User: My target is a FYVE-type zinc finger domain-containing protein from Oryzias, possibly just one domain, and I have a 93-residue minibinder.

Target: GVINTGNQWRTEDPLQKKLQVCETEILELKTRIKREDIKRELLGNRTSLTESHCIRCLQAFKFLVNIKRQCLDCQLYVCRSCSHFNKNEQGWLCDPCHMTR

Starting binder: NSEFEEELAGNKGQLEIIQLAEESGYTELAKELREEYKENIKLSKKYSKILKKVLKKPKSERKKEIKKLVKELKKLGLSEEQVEEFKEIVRKL

A model of the two together, with the target as the first chain:
């Protein structure tokens, strides 16, 4: 709610402020999910693209500089920048799959 | 040679992705990808020239060329981790 302190109007209820931050974070997460869906749509089931480009950043794999890795969980190909090595399972996880664990 | 052919195929695929994004109405994504593509092509040309100099040497003479490669890679802004990974891959060639 709005707290009236004379002629200064503030939405300075600490709970209200926390709710606004959470709503912003939820919107940001929805935007990120939508962008991941767009990237999947663009590459689709085109094997020539999904095996030659990182599904997370859409950059081409390049010999010696940007090597492809296959995510243990989603099986999609990702680059070094978009993946994390999992020592326990001796394999790579893309950023979204790593965060889901 | 086949390794460079894969890199050329990846560049062609990148242009295809950019075109698909434009055709699908994702104009801001296409713009971002075009700018990244332009920068990546410039960097790829620099890397390719350096790598070709190393690979033209017989393996017994590559140790000095790898040191020069490391120096050039650091000038291009690669981290120490990226340089070490690159060195390991080149050593296997």
């Amino acid at each position: 709610g709005v707290i009236n302190t004379g002629n200064q109007w503030r939405t300075e209820d600490p709970l209200q402020k926390k709710l606004q931050v959470c709503e912003t974070e939820i919107l940001e997460l929805k935007t990120r999910i939508k962008r991941e869906d767009i990237k999947r749509e663009l590459l689709g089931n085109r094997t020539s693209l999904t095996e030659s480009h990182c599904i997370r950043c859409l950059q081409a794999f390049k010999f010696l500089v940007n090597i492809k890795r296959q995510c243990l969980d989603c099986q999609l190909y990702v680059c070094r920048s978009c993946s994390h090595f999992n020592k326990n399972e001796q394999g790579w996880l893309c950023d979204p799959c790593h965060m889901t664990r | 040679n086949s390794e460079f052919e894969e890199e050329l195929a990846g560049n062609k695929g990148q242009l295809e992705i950019i075109q698909l994004a434009e055709e699908s109405g994702y104009t801001e994504l296409a713009k971002e990808l075009r700018e990244e593509y332009k920068e990546n092509i410039k960097l790829s040309k620099k890397y390719s020239k350096i790598l070709k100099k190393v690979l033209k040497k017989p393996k017994s003479e590559r140790k000095k060329e790898i040191k020069k490669l490391v120096k050039e890679l650091k000038k291009l802004g690669l981290s120490e981790e990226q340089v070490e990974e690159f060195k390991e891959i080149v050593r296997k060639l």

How does the binder sit?

Expert: All structures and binding effects here are computed, not measured. Binder I17, in helix 1, rests against target L43, L49 and H53. Binder Y47 and L51, in helix 2, and F86, in helix 4, cover the target loop at L64 and V65. Binder E81 and E85 form salt bridges with target R80. This design is our first reference.

User: What happens to predicted binding with N11G/L51V?

Expert: It weakens, so the reference stays. Binder N11 grazes target K62 and binder L51 rests on target L64, but the variant has no reliable pose. Both replacements are poorer helix formers, which may matter.

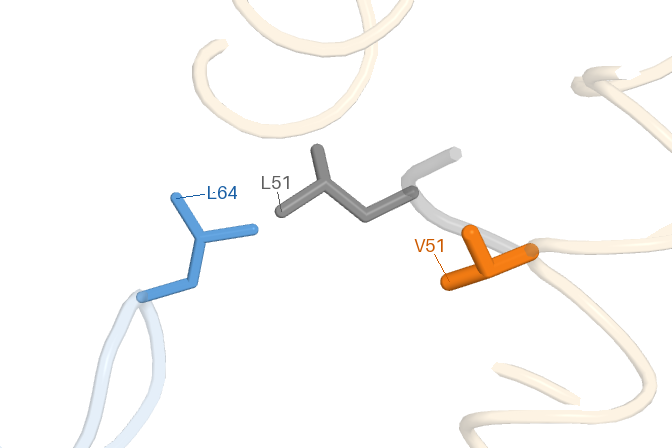
L51V beside target L64, with the old side chain gray, the new one orange and target residues blue. Each close-up shows one of several predicted models, with close polar atoms joined by dashes; some don't hold up in repeat predictions, and the text doesn't count them.

User: I17M: keep or toss?

Expert: Keep; predicted binding improves greatly, making this the reference. Methionine retains isoleucine's contacts with target L43, L49 and H53 and adds L42. Its longer, flexible chain probably fits this hydrophobic patch better. The pose shifts, and binder E16 gains a hydrogen bond to target S48.

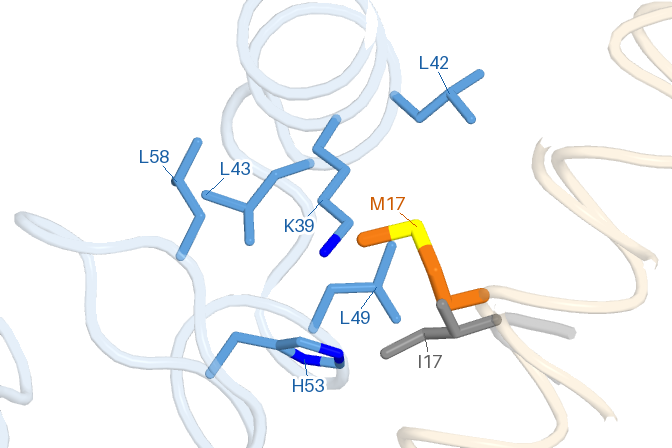
I17M among target L42, L43, L49 and H53.

User: Is L20G/E32D worth synthesizing for tighter binding?

Expert: Probably not; predicted binding is about the same, so the reference stands. Glycine gives up most of the leucine's contact with target L42 and R46, while aspartate preserves the salt bridge to target R35. A new bridge from binder E23 to target R46 may compensate.

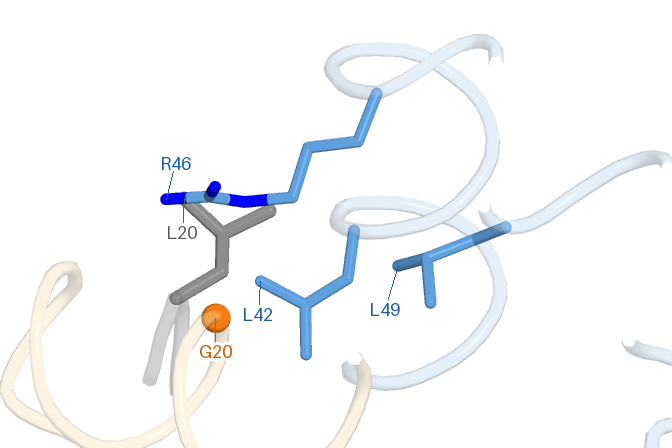
L20G near target L42, R46 and L49.

User: Is predicted binding lower or higher after G13A/E85T?

Expert: Lower, so we drop both. Threonine touches target I67 and hydrogen-bonds to R80, but cannot replace glutamate's salt bridges to R69 and R80. Alanine, like glycine, only skims the target, though binder M17 loses target L49 and H53. Either mutation could be responsible.

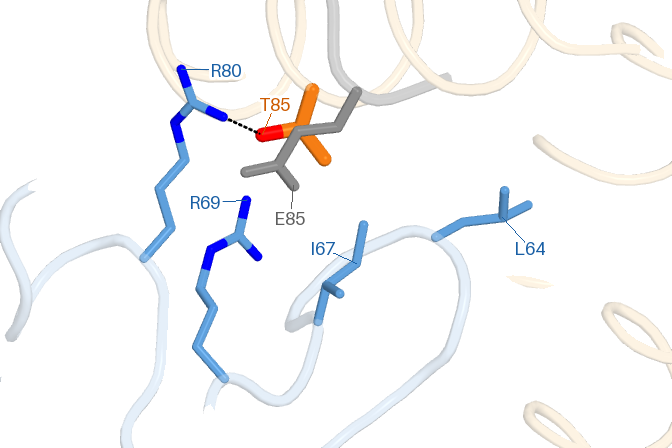
E85T near target I67, R69 and R80.

User: What if we go with A21K/S48L in the binder?

Expert: Predicted binding gets much weaker, and we discard it. The small original residues lightly touch target L42 and F63, respectively. Larger ones may not fit, but no dependable pose emerges to show that.

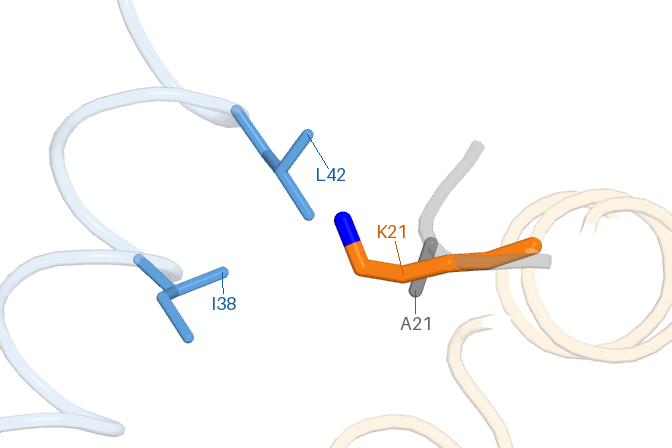
A21K near target I38 and L42, with the variant laid onto the reference pose.

User: E16K/A21V: keep or toss?

Expert: Toss; predicted binding falls sharply. Lysine still touches target L49 but loses glutamate's hydrogen bond to target S48. Valine presses against target L42 and L43, the pose shifts, and binder M17 and L20 lose L42. Crowding at binder position 21 would fit both substitutions there, though neither comes alone.

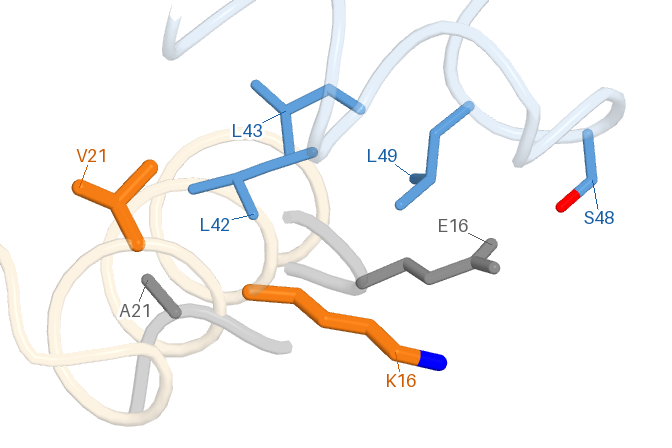
E16K/A21V beside target L42, L43, S48 and L49.

User: Would Q14R/E85I be worth making?

Expert: No, it is predicted to bind much worse. Arginine trades glutamine's contact with target A60 for target S52 and a hydrogen bond to the F61 backbone. Isoleucine meets target L64 and I67 but forfeits the salt bridges to R69 and R80, a plausible cost.

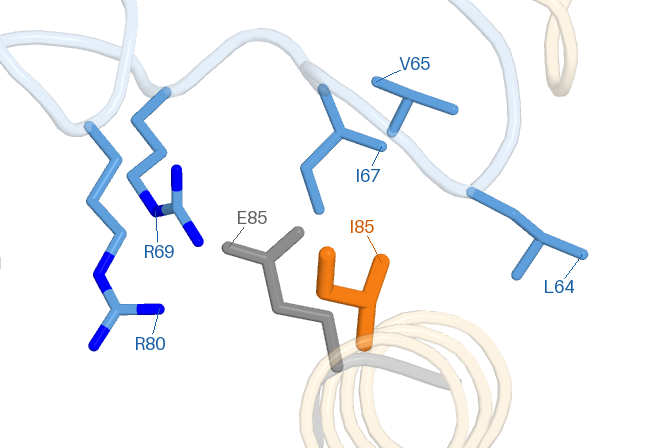
E85I near target L64, I67, R69 and R80.

User: Does A9K/Y47R lower or raise predicted binding?

Expert: It raises it, and both join the reference. Arginine keeps tyrosine's contact with target V65 and adds a hydrogen bond to the target F63 backbone, possibly anchoring that loop. Lysine just brushes target S52, where alanine has no steady contact. Binder E6 also gains a salt bridge to target K68, so the credit is uncertain.

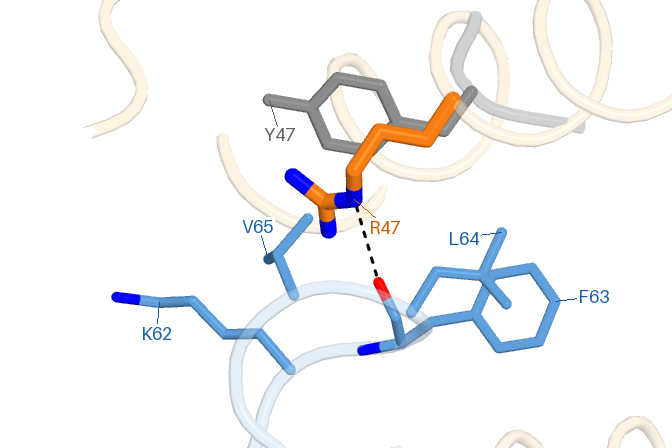
Y47R beside target K62, F63, L64 and V65.

User: What does R47K/F86M do to binding?

Expert: It is predicted to weaken greatly, so the reference holds. Binder R47 and F86 both grip the target's F63–V65 stretch, and replacing them together may loosen it. The variant's pose is too uncertain to tell.

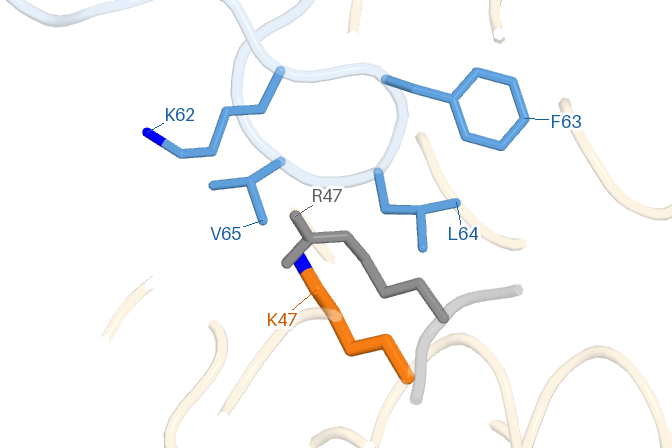
R47K near target F63, L64 and V65.

User: Keep or toss E88K?

Expert: Toss; predicted binding is far worse. The glutamate forms a salt bridge with target R80, whereas lysine finds no steady partner. Putting a positive charge near that arginine probably brings repulsion too.

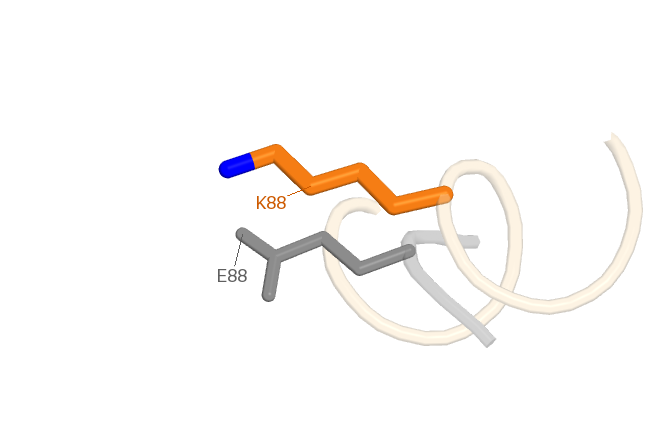
E88K, with the old binder laid onto the new pose and no target residue close enough to draw.

User: Is E3Q/Q82L worth synthesizing?

Expert: No, expect much weaker binding. Glutamine at binder position 3 gains contact with target F63, but leucine barely reaches target V65, which Q82 rests against. Binder M17 also loses target H53. Leucine may suit the charged surroundings of target R80 poorly, though the pair prevents assigning blame.

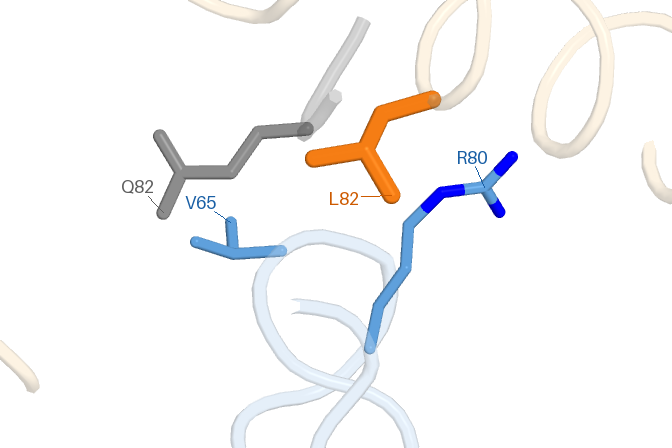
Q82L near target V65 and R80.

User: Is binding lower or higher after E88D?

Expert: Neither; the prediction is essentially the same, and E88 stays. Aspartate keeps the salt bridge to target R80. Together with E88K, this suggests charge matters more than length here.

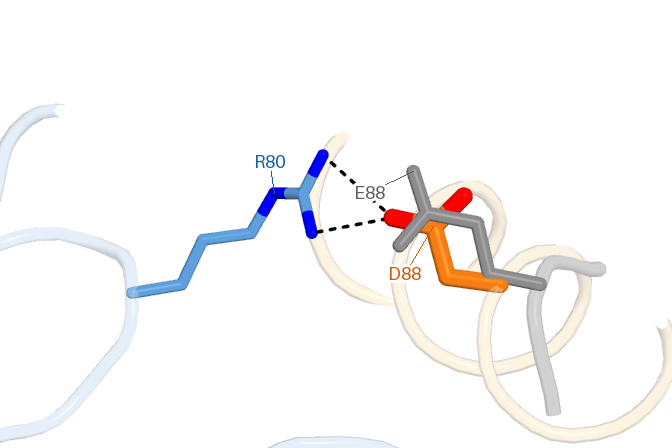
E88D beside target R80.

User: What happens with E81T/E85Y?

Expert: Predicted binding drops steeply, so neither is kept. Threonine loses target S81 and most contact with R80. Tyrosine touches target I67 but gives up glutamate's hydrogen bond to that backbone and both salt bridges. Removing two acids probably leaves the target's arginines poorly matched.

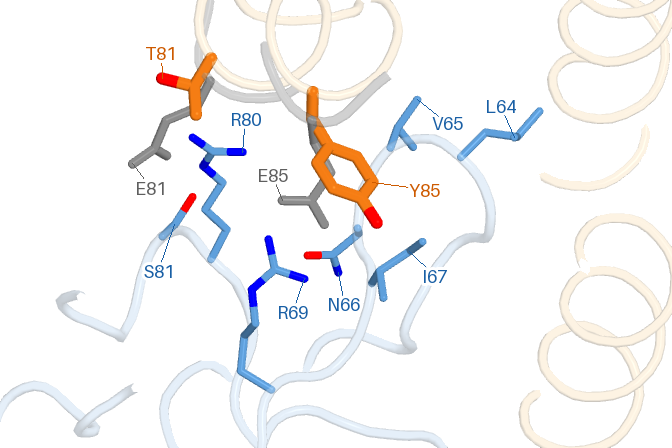
E81T/E85Y near target I67, R69, R80 and S81.

User: E32D/F86W: keep or toss?

Expert: Toss; predicted binding worsens. Aspartate still pairs with target R35, and tryptophan, like phenylalanine, lies on target L64. However, binder E85 loses target V65 and its hydrogen bond to the I67 backbone. The bulkier ring is the likelier cause, since E32D appears earlier in a neutral pair.

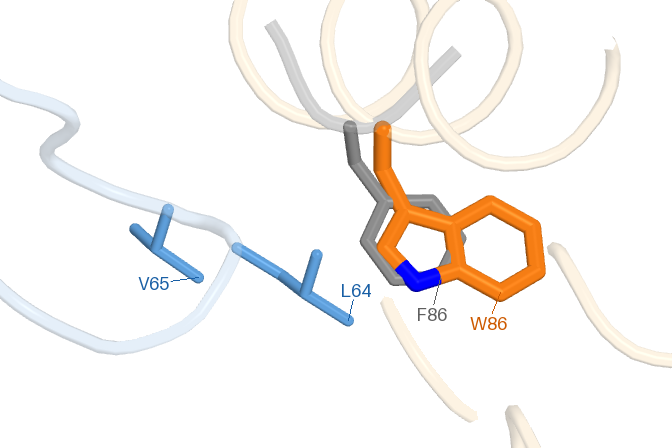
F86W beside target L64 and V65.

User: Is R47K alone worth making?

Expert: No, it is predicted to bind worse. Lysine retains the hydrogen bond to the target F63 backbone and the V65 contact, so local contacts don't explain the drop. Binder E85 does lose its bridge to target R80, hinting that arginine helps position the wider interface.

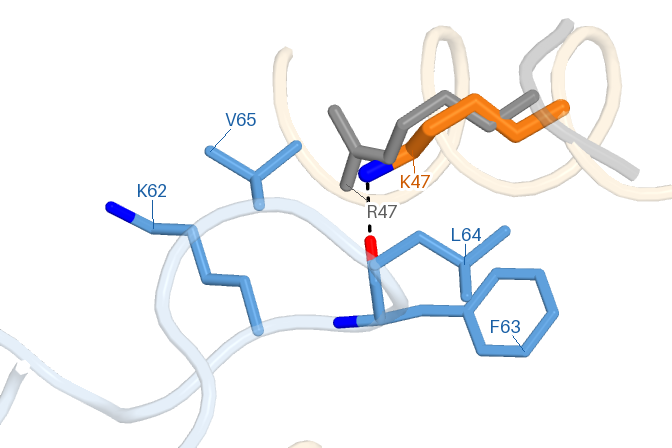
R47K against target F63, L64 and V65.

User: Is predicted binding lower or higher with G10N/Q82D?

Expert: Higher, and this becomes the reference. Asparagine reaches target F61, whereas glycine only grazes S52. Aspartate keeps glutamine's contact with target V65, adding a hydrogen bond to the N66 backbone and a salt bridge to R80. Another acid plausibly suits this basic patch, but either mutation may contribute.

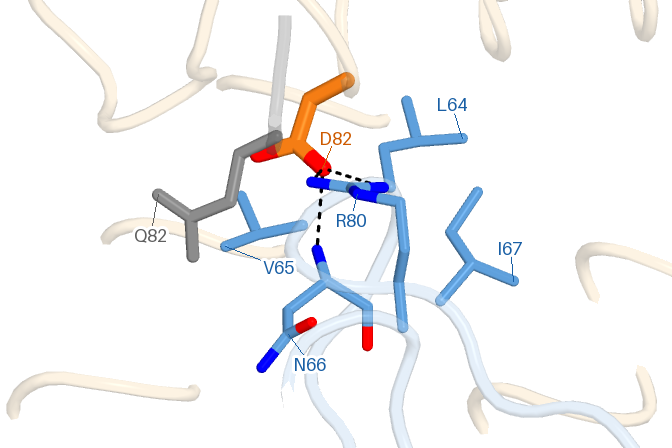
Q82D beside target V65, N66 and R80.

User: What happens if we go with N40D?

Expert: Nothing really; predicted binding is roughly unchanged, and N40 stays. Asparagine rests against target K62, while aspartate hardly touches it and forms no salt bridge despite the opposite charge.

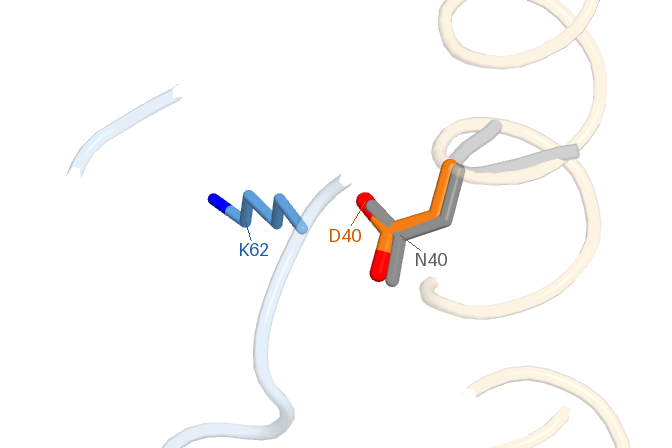
N40D near target K62.

User: Which design comes out best, and what does this target want?

Expert: The best carries A9K/G10N/I17M/Y47R/Q82D. It has a confidently modelled interface and is predicted to bind far better than the start.

Final binder: NSEFEEELKNNKGQLEMIQLAEESGYTELAKELREEYKENIKLSKKRSKILKKVLKKPKSERKKEIKKLVKELKKLGLSEEDVEEFKEIVRKL

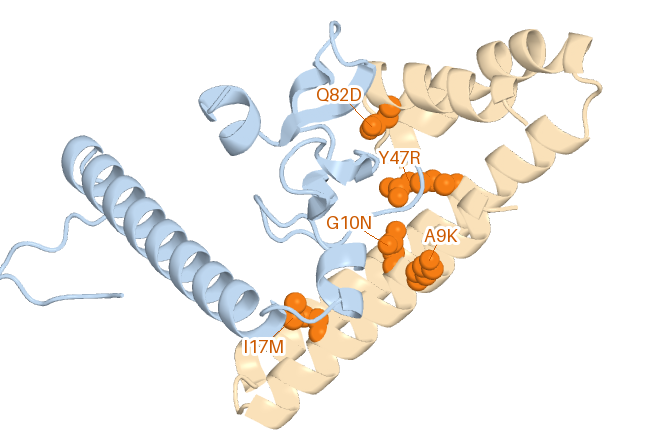
The final complex, with the target pale blue, the binder pale orange and changed side chains as orange spheres.

The predictions favor three anchors. The target's L42, L43, L49 and H53 patch prefers flexible, hydrophobic methionine to isoleucine at binder position 17, the only gain traced to one mutation. The target's F63–V65 loop favors arginine over lysine at binder position 47, with phenylalanine at 86 covering target L64. The basic patch at target R69 and R80 favors acids at binder positions 82, 85 and 88, although E88 makes no steady contact in the final model.

Above all, the predictions argue against a positive charge at binder position 88. On weaker evidence from paired mutations, they also discourage removing the acid at 85, enlarging A21 or replacing F86.